Side-chain chemistry at an antibody interface with a Bacillus WYL domain

A surface that mixes aromatic rings, charged side chains and exposed backbone poses a divided chemical problem. A binder must exclude water from the nonpolar parts while replacing the hydrogen bonds that water makes with the polar ones. The site considered here, on a WYL domain-containing protein from Bacillus, is of this kind: phenylalanine, tyrosine and methionine lie close to glutamates, lysines and the end of a helix. The binder is an antibody Fv. All structures are models, and whether a change strengthens, weakens or preserves binding is computed rather than measured.

The target sequence is: MDFLLRRSMKENMPVEIIYDKGNEFSKRMINVFEIEQDHVKAFCYTRNQMRTFRTERILAVAPVQIVKNYSLNA

The starting design is: VH: EVQLVQSGAEVKKPGSSVKVSCKASGGTFSISAISWVRQAPGQGLEWMGGIFPSSGVTNYAQKFQGRVTITADESTSTAYMELSSLRSEDTAVYYCARLDFSPGSDSFNSWGQGTLVTVSS VL: NFMLTQPHSVSESPGKTVTISCTRSSGNIENKPVYWYQQRPGSAPTTVIYRDSNRPSGVPDRFSGSIDSSSNSASLTISGLKTEDEADYYCQSLDLSLNNWVFGGGTKLTVL

Predicted starting complex, target first:
């Protein structure tokens, strides 16, 4: 989990997290800018804003696959 | 590549305000952050504040809180910085810088050319 | 809050290698991304390193960035120095409490 979050921060790599909001789980695509023991600060693509995520509430982390129809750099 | 083009140099009197524009071209404005950084003559770089254009969320350096207002217009891909109650020590070159979060793009700051603001009596 | 400390100036001969340090006064430098900017006289800054060690497209591979967690510092290394590398160099990181940018004081690089 920490490895992928640190790769996101170091490599500008989006990651997908499963986050525990307390009464439900949410899936968020994020770009990590800060990792501390108790929190992660990241740009959240779902909300289009910087968010703070409590580390204990991050249940899973996975890489986001960049698909072949991405054309911004053509 | 994204280009940032700023408005022209200004000469202002103490106590007045200045509004500097920063127009982005050649890229996606909505998945980015815009920051404003100034540099007084012979000095280093000083962060003033920034905005996330899609949400309108702003952050200001404490030194400028209450004097600076940063806004953005997505329809024109333009950010603005307004500094009020100008003093002579506000004489500086004002830069905008853009961080692009688009998936698959580099995450580095592109800089505008700078806008000289001179505050004189 | 924290400070980033850079040497005021460094110099080295063309073809040689120079390293510019950037030491963080508090908090762990490895926990936030570090950026490096080049500024030639009369020009806007340009990014030469982003997120610790990445180069923007068009920046020569003789520019490299690194983090040393034990000294709580970042370094910009320029190998094969050229006269056009003569510029001011700034490191930048984030404030712990806000997404505020913090700049180092800058380093003047003289070649020859």
């Amino acid at each position: 989990m920490d490895f992928l979050l640190r790769r996101s921060m170091k490599e500008n790599m989006p990651v997908e997290i499963i986050y525990d909001k307390g009464n439900e789980f949410s899936k968020r695509m994020i770009n990590v800018f800060e990792i501390e023991q108790d929190h992660v600060k990241a740009f959240c693509y779902t909300r289009n804003q910087m968010r703070t995520f409590r580390t204990e509430r991050i249940l899973a982390v996975a890489p986001v696959q960049i698909v072949k129809n991405y054309s911004l750099n053509a | 590549e994204v280009q940032l083009v700023q408005s022209g140099a200004e000469v202002k009197k103490p106590g007045s305000s200045v509004k500097v524009s920063c127009k982005a071209s050649g890229g996606t404005f909505s998945i980015s952050a815009i920051s404003w950084v100034r540099q007084a003559p012979g000095q280093g770089l000083e962060w003033m504040g920034g905005i996330f254009p899609s949400s309108g969320v702003t952050n200001y350096a404490q030194k400028f809180q209450g004097r600076v207002t940063i806004t953005a217009d997505e329809s024109t891909s333009t950010a603005y910085m307004e500094l009020s109650s100008l003093r002579s020590e506000d004489t500086a070159v004002y830069y905008c810088a853009r961080l692009d979060f688009s998936p698959g793009s580099d995450s580095f700051n592109s800089w505008g050319q700078g806008t000289l603001v001179t505050v004189s009596s | 809050n924290f400070m980033l400390t850079q040497p005021h100036s460094v110099s080295e001969s063309p073809g040689k290698t120079v390293t510019i340090s950037c030491t963080r006064s508090s908090g762990n430098i490895e926990n936030k991304p570090v950026y490096w900017y080049q500024q030639r006289p009369g020009s806007a800054p340009t990014t030469v390193i982003y997120r610790d060690s990445n180069r923007p497209s068009g920046v020569p591979d003789r520019f490299s960035g690194s983090i040393d967690s034990s000294s709580n510092s970042a370094s910009l290394t320029i190998s094969g120095l050229k006269t056009e590398d003569e510029a001011d160099y700034y490191c930048q990181s984030l404030d712990l409490s806000l997404n505020n940018w913090v700049f180092g004081g800058g380093t003047k690089l003289t070649v020859l």

Numbering runs sequentially along each chain and follows no antibody convention. Binder residues carry the prefix VH or VL, and those without a prefix belong to the target. In the starting model, VH CDR-H3 covers F33 and F43 on the target's strands and Y45 in an adjoining loop. VL CDR-L1 meets the strand bearing E34 and E36, while CDR-L2 faces the end of the helix around M9 and K10. Each variant is built on, and compared with, the best design so far, called the incumbent.

The first variant models VL K32S, which appears to impair binding severely. The CDR-L1 lysine lies against E34 and forms salt bridges with E34 and E36, whereas the serine variant cannot be placed on the target with confidence. Serine has neither the charge nor the reach of lysine, so the likely cause is that this acidic patch loses its partner. The starting design remains the incumbent.

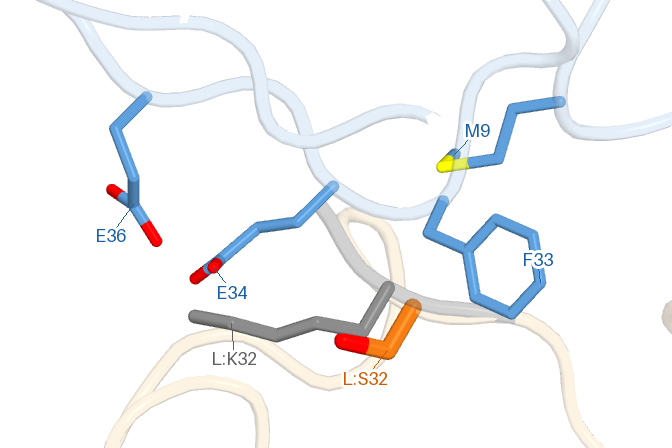
VL K32S is shown with the old side chain in gray, the new one in orange, and target M9, F33, E34 and E36 in blue. In every panel, a dashed line is a polar contact in that particular model; the text follows the consensus of the predictions, so the two can differ.

Were the binder to take on VL P33V, the predicted result would be a large improvement in binding. Proline and valine at this CDR-L1 position both rest against M9 and F33, so the local contacts do not explain the gain. Valine may fit the hydrophobic patch better, or free the loop from proline's backbone constraint. Elsewhere, VH F52 and VH S55 gain contact with Q49, while VH S54 loses its hydrogen bond to the N48 backbone and VL R51 its packing against K10. This variant becomes the incumbent.

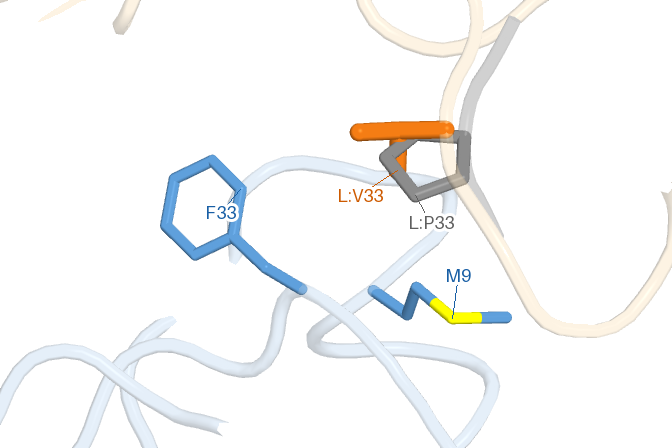
VL P33V is shown beside target M9 and F33.

The computed outcome of VL R51T is a large loss of binding. In CDR-L2, the arginine hydrogen-bonds to the backbone of S8, M9 and V32 and to target N12 and N31, and it lies against N12 and F33. Threonine keeps contact with N12 and bonds to the K10 backbone, but seems too short to span the helix and strand. VH S105 also loses its backbone bond to N12, and VL V33 parts from F33. The change is set aside.

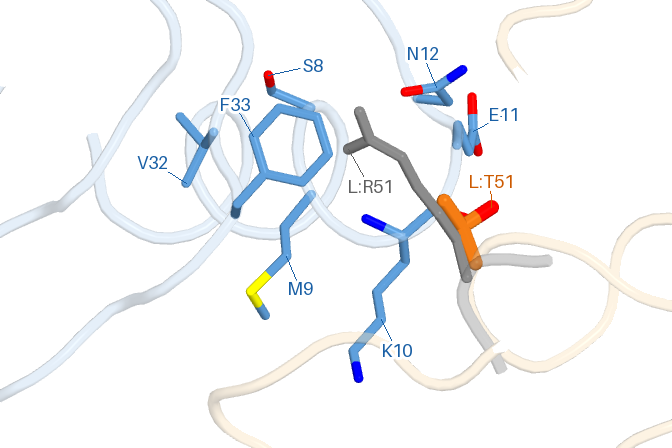
VL R51T is shown with target S8, M9, K10, E11, N12, V32 and F33.

Modeled at the same position, VL R51Y appears to weaken binding greatly. No reliable arrangement of the complex emerges, so tyrosine's contacts cannot be described. Its rigid ring and lone hydroxyl are probably a poor substitute for a flexible guanidinium-bearing chain that donates hydrogen bonds in several directions. The incumbent stands.

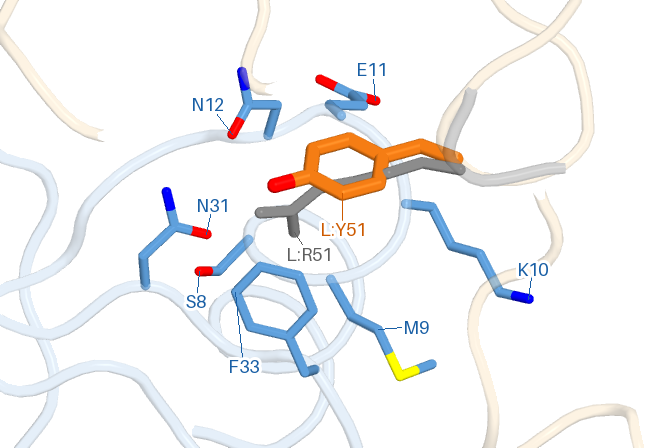
VL R51Y, laid onto the earlier design's pose, is shown with target S8, M9, K10, E11, N12, N31 and F33.

Were VL R51S introduced, the expected result would be much weaker binding. Serine only grazes M9, K10 and N12, leaving none of arginine's hydrogen bonds. VL Y50 gains contact with N12, but the VH S105 bond to N12 disappears, as does packing of VH F52 with Q49 and VL L96 with F33. A small polar group apparently cannot serve here, and arginine is retained.

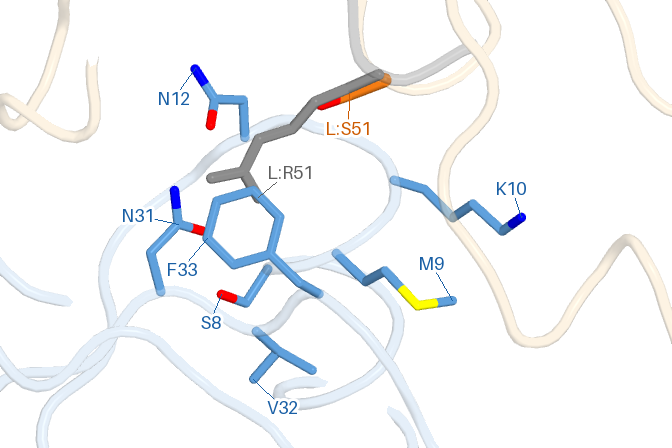
VL R51S is shown with target S8, M9, K10, N12, N31, V32 and F33.

The predicted outcome of VH F101G is a loss of binding. This CDR-H3 phenylalanine sets its ring against F33 and F43 while its backbone hydrogen-bonds to Y45. Glycine preserves the backbone bond, which points to the missing ring as the likely cost, although added flexibility may contribute. The contacts of VH S54 with N48 and VH S55 with Q49 also lapse, and the change is not kept.

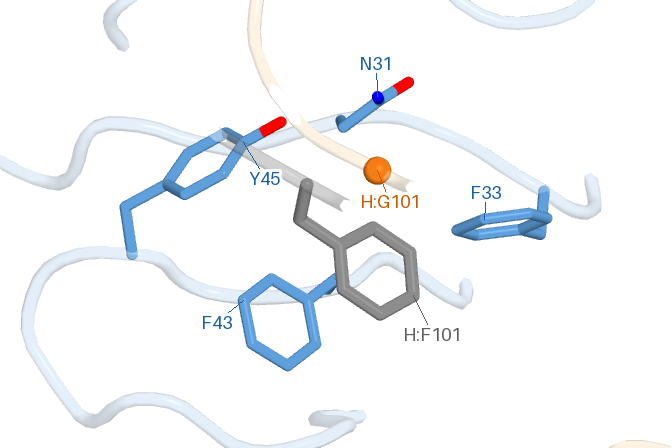
VH F101G is shown with target N31, F33, F43 and Y45.

What is modeled next is VH D106K, and it appears to leave binding essentially unaffected. The CDR-H3 aspartate merely brushes N12, and lysine finds no lasting partner, which suggests a peripheral position tolerant of either charge. Other contacts shift without evident net cost, including loss of the salt bridge from VL K32 to E34. The incumbent is unchanged.

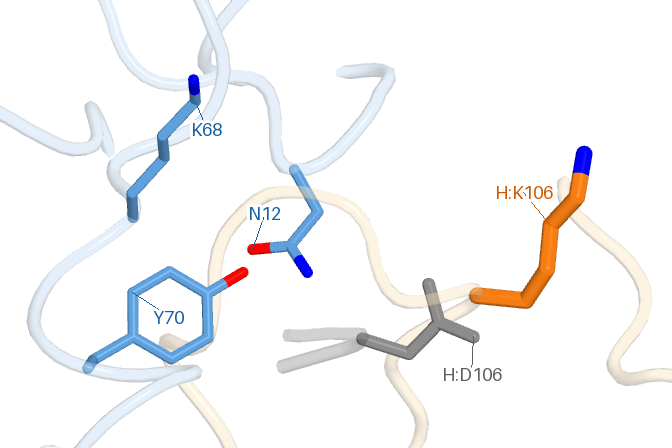
VH D106K is shown with target N12, K68 and Y70.

Were the binder to carry VH F101D, the predicted result would be a severe loss of binding. Where phenylalanine covers F33 and F43, the aspartate variant yields no dependable pose. A carboxylate is costly to strip of water, and these aromatic rings would presumably offer it little in return. Phenylalanine stays.

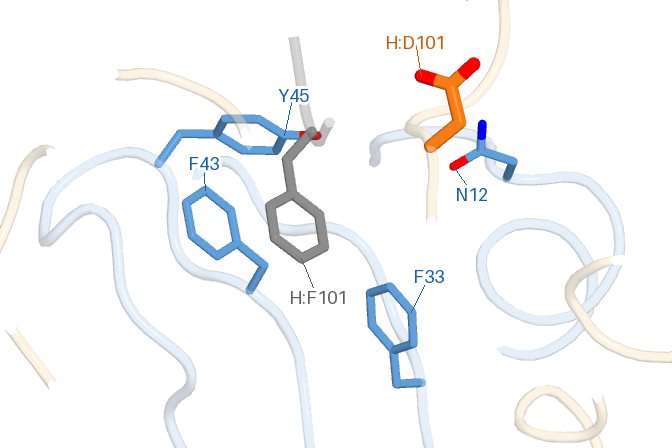
VH F101D, laid onto the earlier design's pose, is shown with target N12, F33, F43 and Y45.

The computed outcome of VH A33E is a gain in binding. Neither alanine nor glutamate at this CDR-H1 position touches the target consistently, so direct contacts offer no explanation. Elsewhere, VH V57 meets Q49, VL D95 no longer sits near the like-charged E34, and VL L96 leaves F33 and M50. An indirect adjustment of the interface is plausible but unproven. The change joins VL P33V in the incumbent.

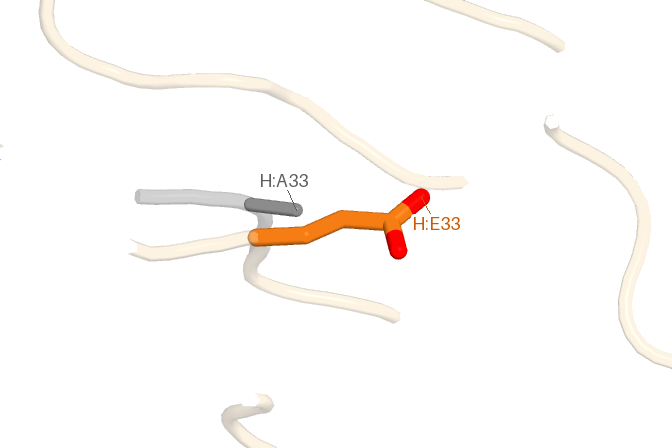
VH A33E is shown with no target residue close enough to be drawn.

In the model, VL L94A appears to make little difference to binding. The CDR-L3 leucine lies against F33, and alanine gives up that contact. VL W101 meets F33 in this variant, however, and may compensate by covering the same ring. The change is not carried forward.

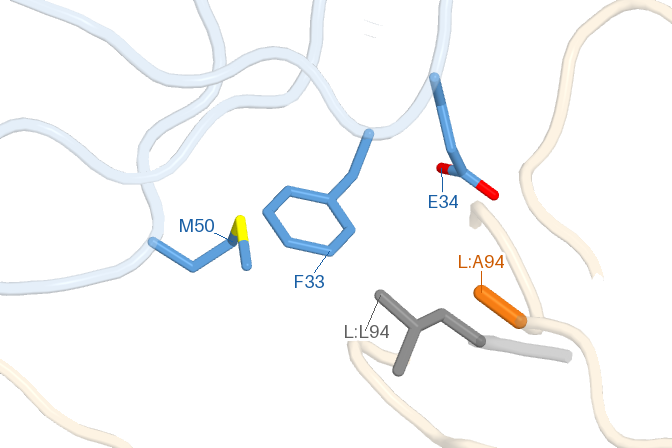
VL L94A is shown with target F33, E34 and M50.

Were VL R51L adopted, binding would be expected to fall sharply. Arginine's bonds to the helix end, target N12, target N31 and the V32 backbone give way to a complex too uncertain to interpret. Leucine offers hydrocarbon bulk but no side-chain hydrogen bonds. Together with threonine, tyrosine and serine, it suggests that this position needs both reach and an array of donors. The incumbent keeps its arginine.

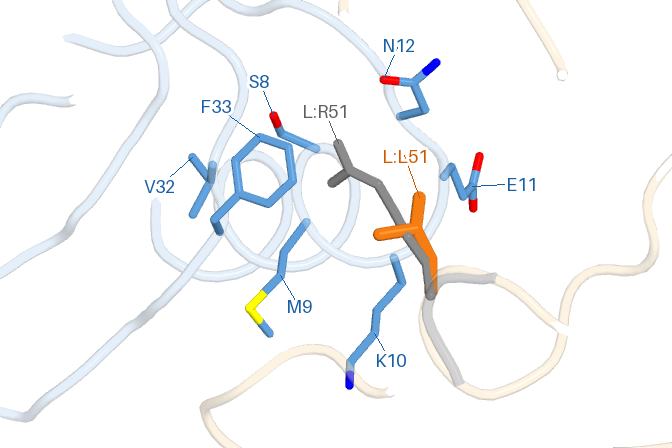
VL R51L is shown with target S8, M9, K10, E11, N12, V32 and F33.

The predicted outcome of VL L96I is no real change in binding. In CDR-L3, both isomers rest against E34 and hydrogen-bond to K41 through the binder's backbone. Moving the branch point seemingly offers these charged neighbors nothing new, and the incumbent stands.

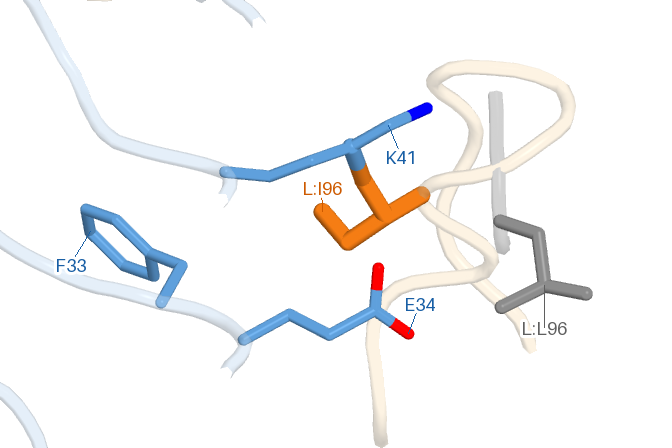
VL L96I is shown with target F33, E34 and K41.

The next variant models VL L96S, which appears to enhance binding. Serine keeps the backbone bond to K41, lies against that lysine, and replaces leucine's packing against E34 with a hydrogen bond. In addition, VL N99 gains a hydrogen bond to K41 and VL W101 reaches F33. A small hydroxyl-bearing residue probably suits this charged patch better than either hydrocarbon does, and may leave its neighbors room to approach. This variant becomes the incumbent.

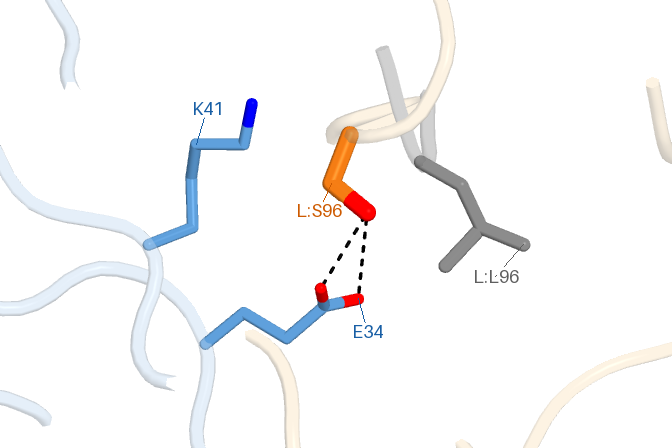
VL L96S is shown with target E34 and K41.

Were the binder to take on VH S54T, predicted binding would stay about the same. The CDR-H2 serine both touches and hydrogen-bonds to N48, whereas threonine keeps only the packing. The bond therefore seems to be worth little, as is common where water can take its place. Serine is retained.

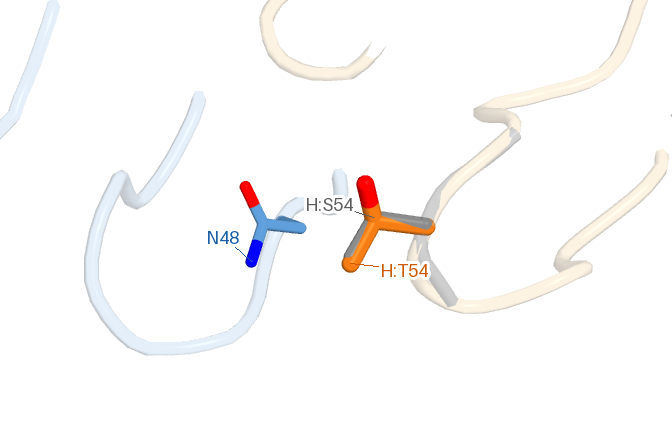
VH S54T is shown beside target N48.

The computed outcome of VH F101D, now made on the incumbent that includes VH A33E and VL L96S, is a large loss of binding. Phenylalanine here contacts F33, F43 and Y45 and makes its backbone bond to Y45. Aspartate loses all of these and only skims N12. Packing of VH F52 with Q49, VH S54 with N48 and VH L99 with F33 also disappears, suggesting that the ring helps seat the surrounding VH surface. The change is discarded.

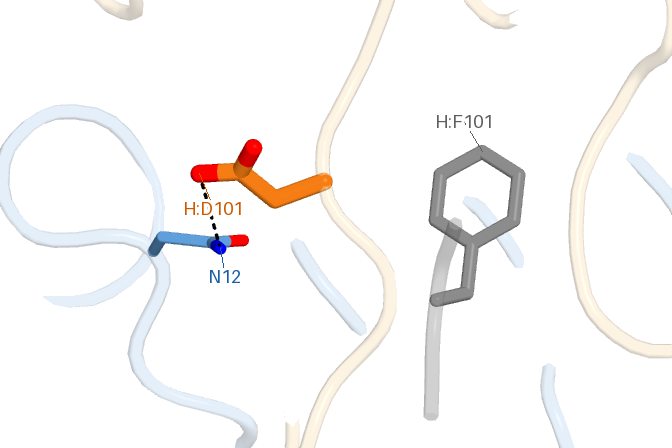
VH F101D is shown near target N12, with the old binder laid onto the new pose.

As modeled, VL Y50V appears to leave binding much as it is. This framework tyrosine makes only glancing contact with N12, and valine has no persistent partner on the target. Although it adjoins VL R51, the position seems to contribute little directly. The incumbent is kept.

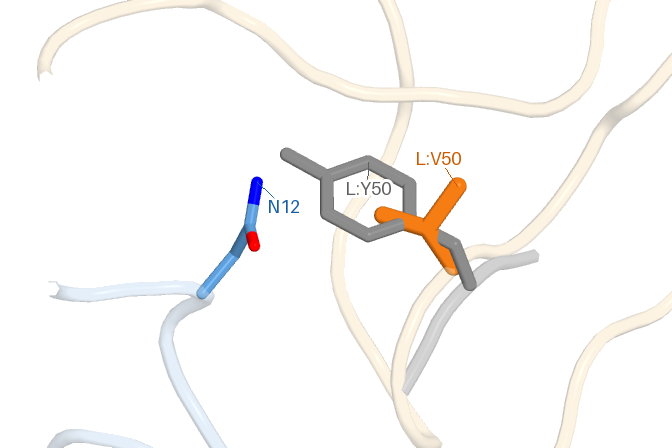
VL Y50V is shown beside target N12.

Were VL N99R introduced, the predicted result would be a loss of binding. The CDR-L3 asparagine hydrogen-bonds to K41 and lies against M50, while arginine scarcely reaches either. Asparagine can accept a hydrogen bond from lysine, whereas arginine brings a like charge, which probably explains the decline. The change is rejected.

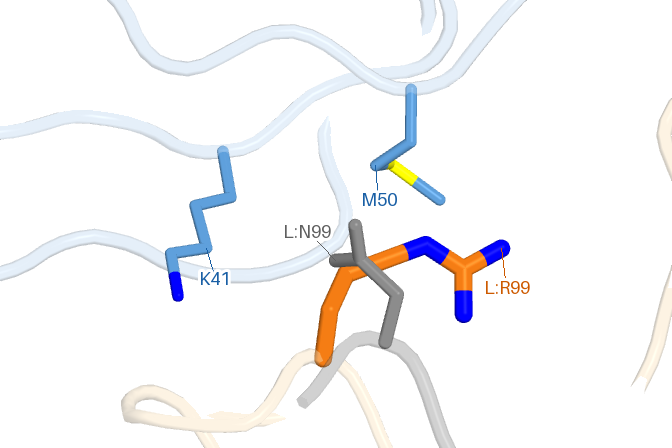
VL N99R is shown with target K41 and M50.

The best design overall is therefore VH A33E + VL P33V + VL L96S. It is predicted to bind far better than the starting design, and its interface is modeled with confidence.

Its sequence is: VH: EVQLVQSGAEVKKPGSSVKVSCKASGGTFSISEISWVRQAPGQGLEWMGGIFPSSGVTNYAQKFQGRVTITADESTSTAYMELSSLRSEDTAVYYCARLDFSPGSDSFNSWGQGTLVTVSS VL: NFMLTQPHSVSESPGKTVTISCTRSSGNIENKVVYWYQQRPGSAPTTVIYRDSNRPSGVPDRFSGSIDSSSNSASLTISGLKTEDEADYYCQSLDSSLNNWVFGGGTKLTVL

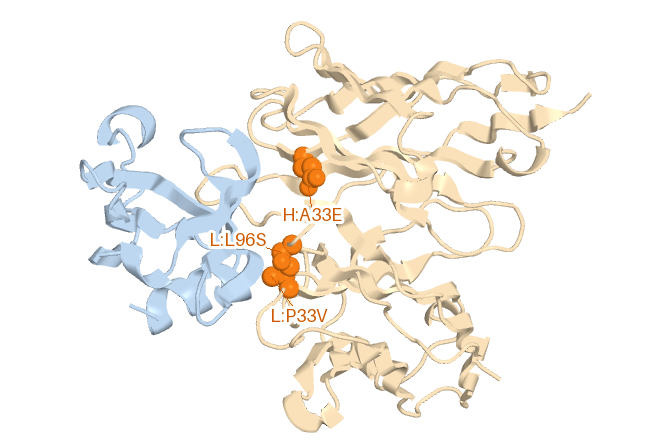
The final complex is shown with the target in pale blue, the binder in pale orange, and the side chains that differ from the start as orange spheres.

The predictions favor a binder that answers each part of this site with its own chemistry. The interface appears to rest on arginine at VL 51, bonding to the helix end and nearby strand; lysine at VL 32, facing E34 and E36; and phenylalanine at VH 101, covering F33, F43 and Y45. Around these, the models prefer valine to proline at VL 33 beside M9 and F33, a small polar serine at VL 96 between E34 and K41, and a neutral amide at VL 99. Glutamate is favored over alanine at VH 33, for reasons the contacts leave open.

The changes tried at VH 54, VH 106, VL 50 and VL 94 have little predicted effect. What the predictions disfavor is trading the VL 51 arginine for a shorter or aromatic residue, removing the long cationic side chain opposite the glutamates, placing a positive charge against K41, and leaving the aromatic patch uncovered or facing a carboxylate.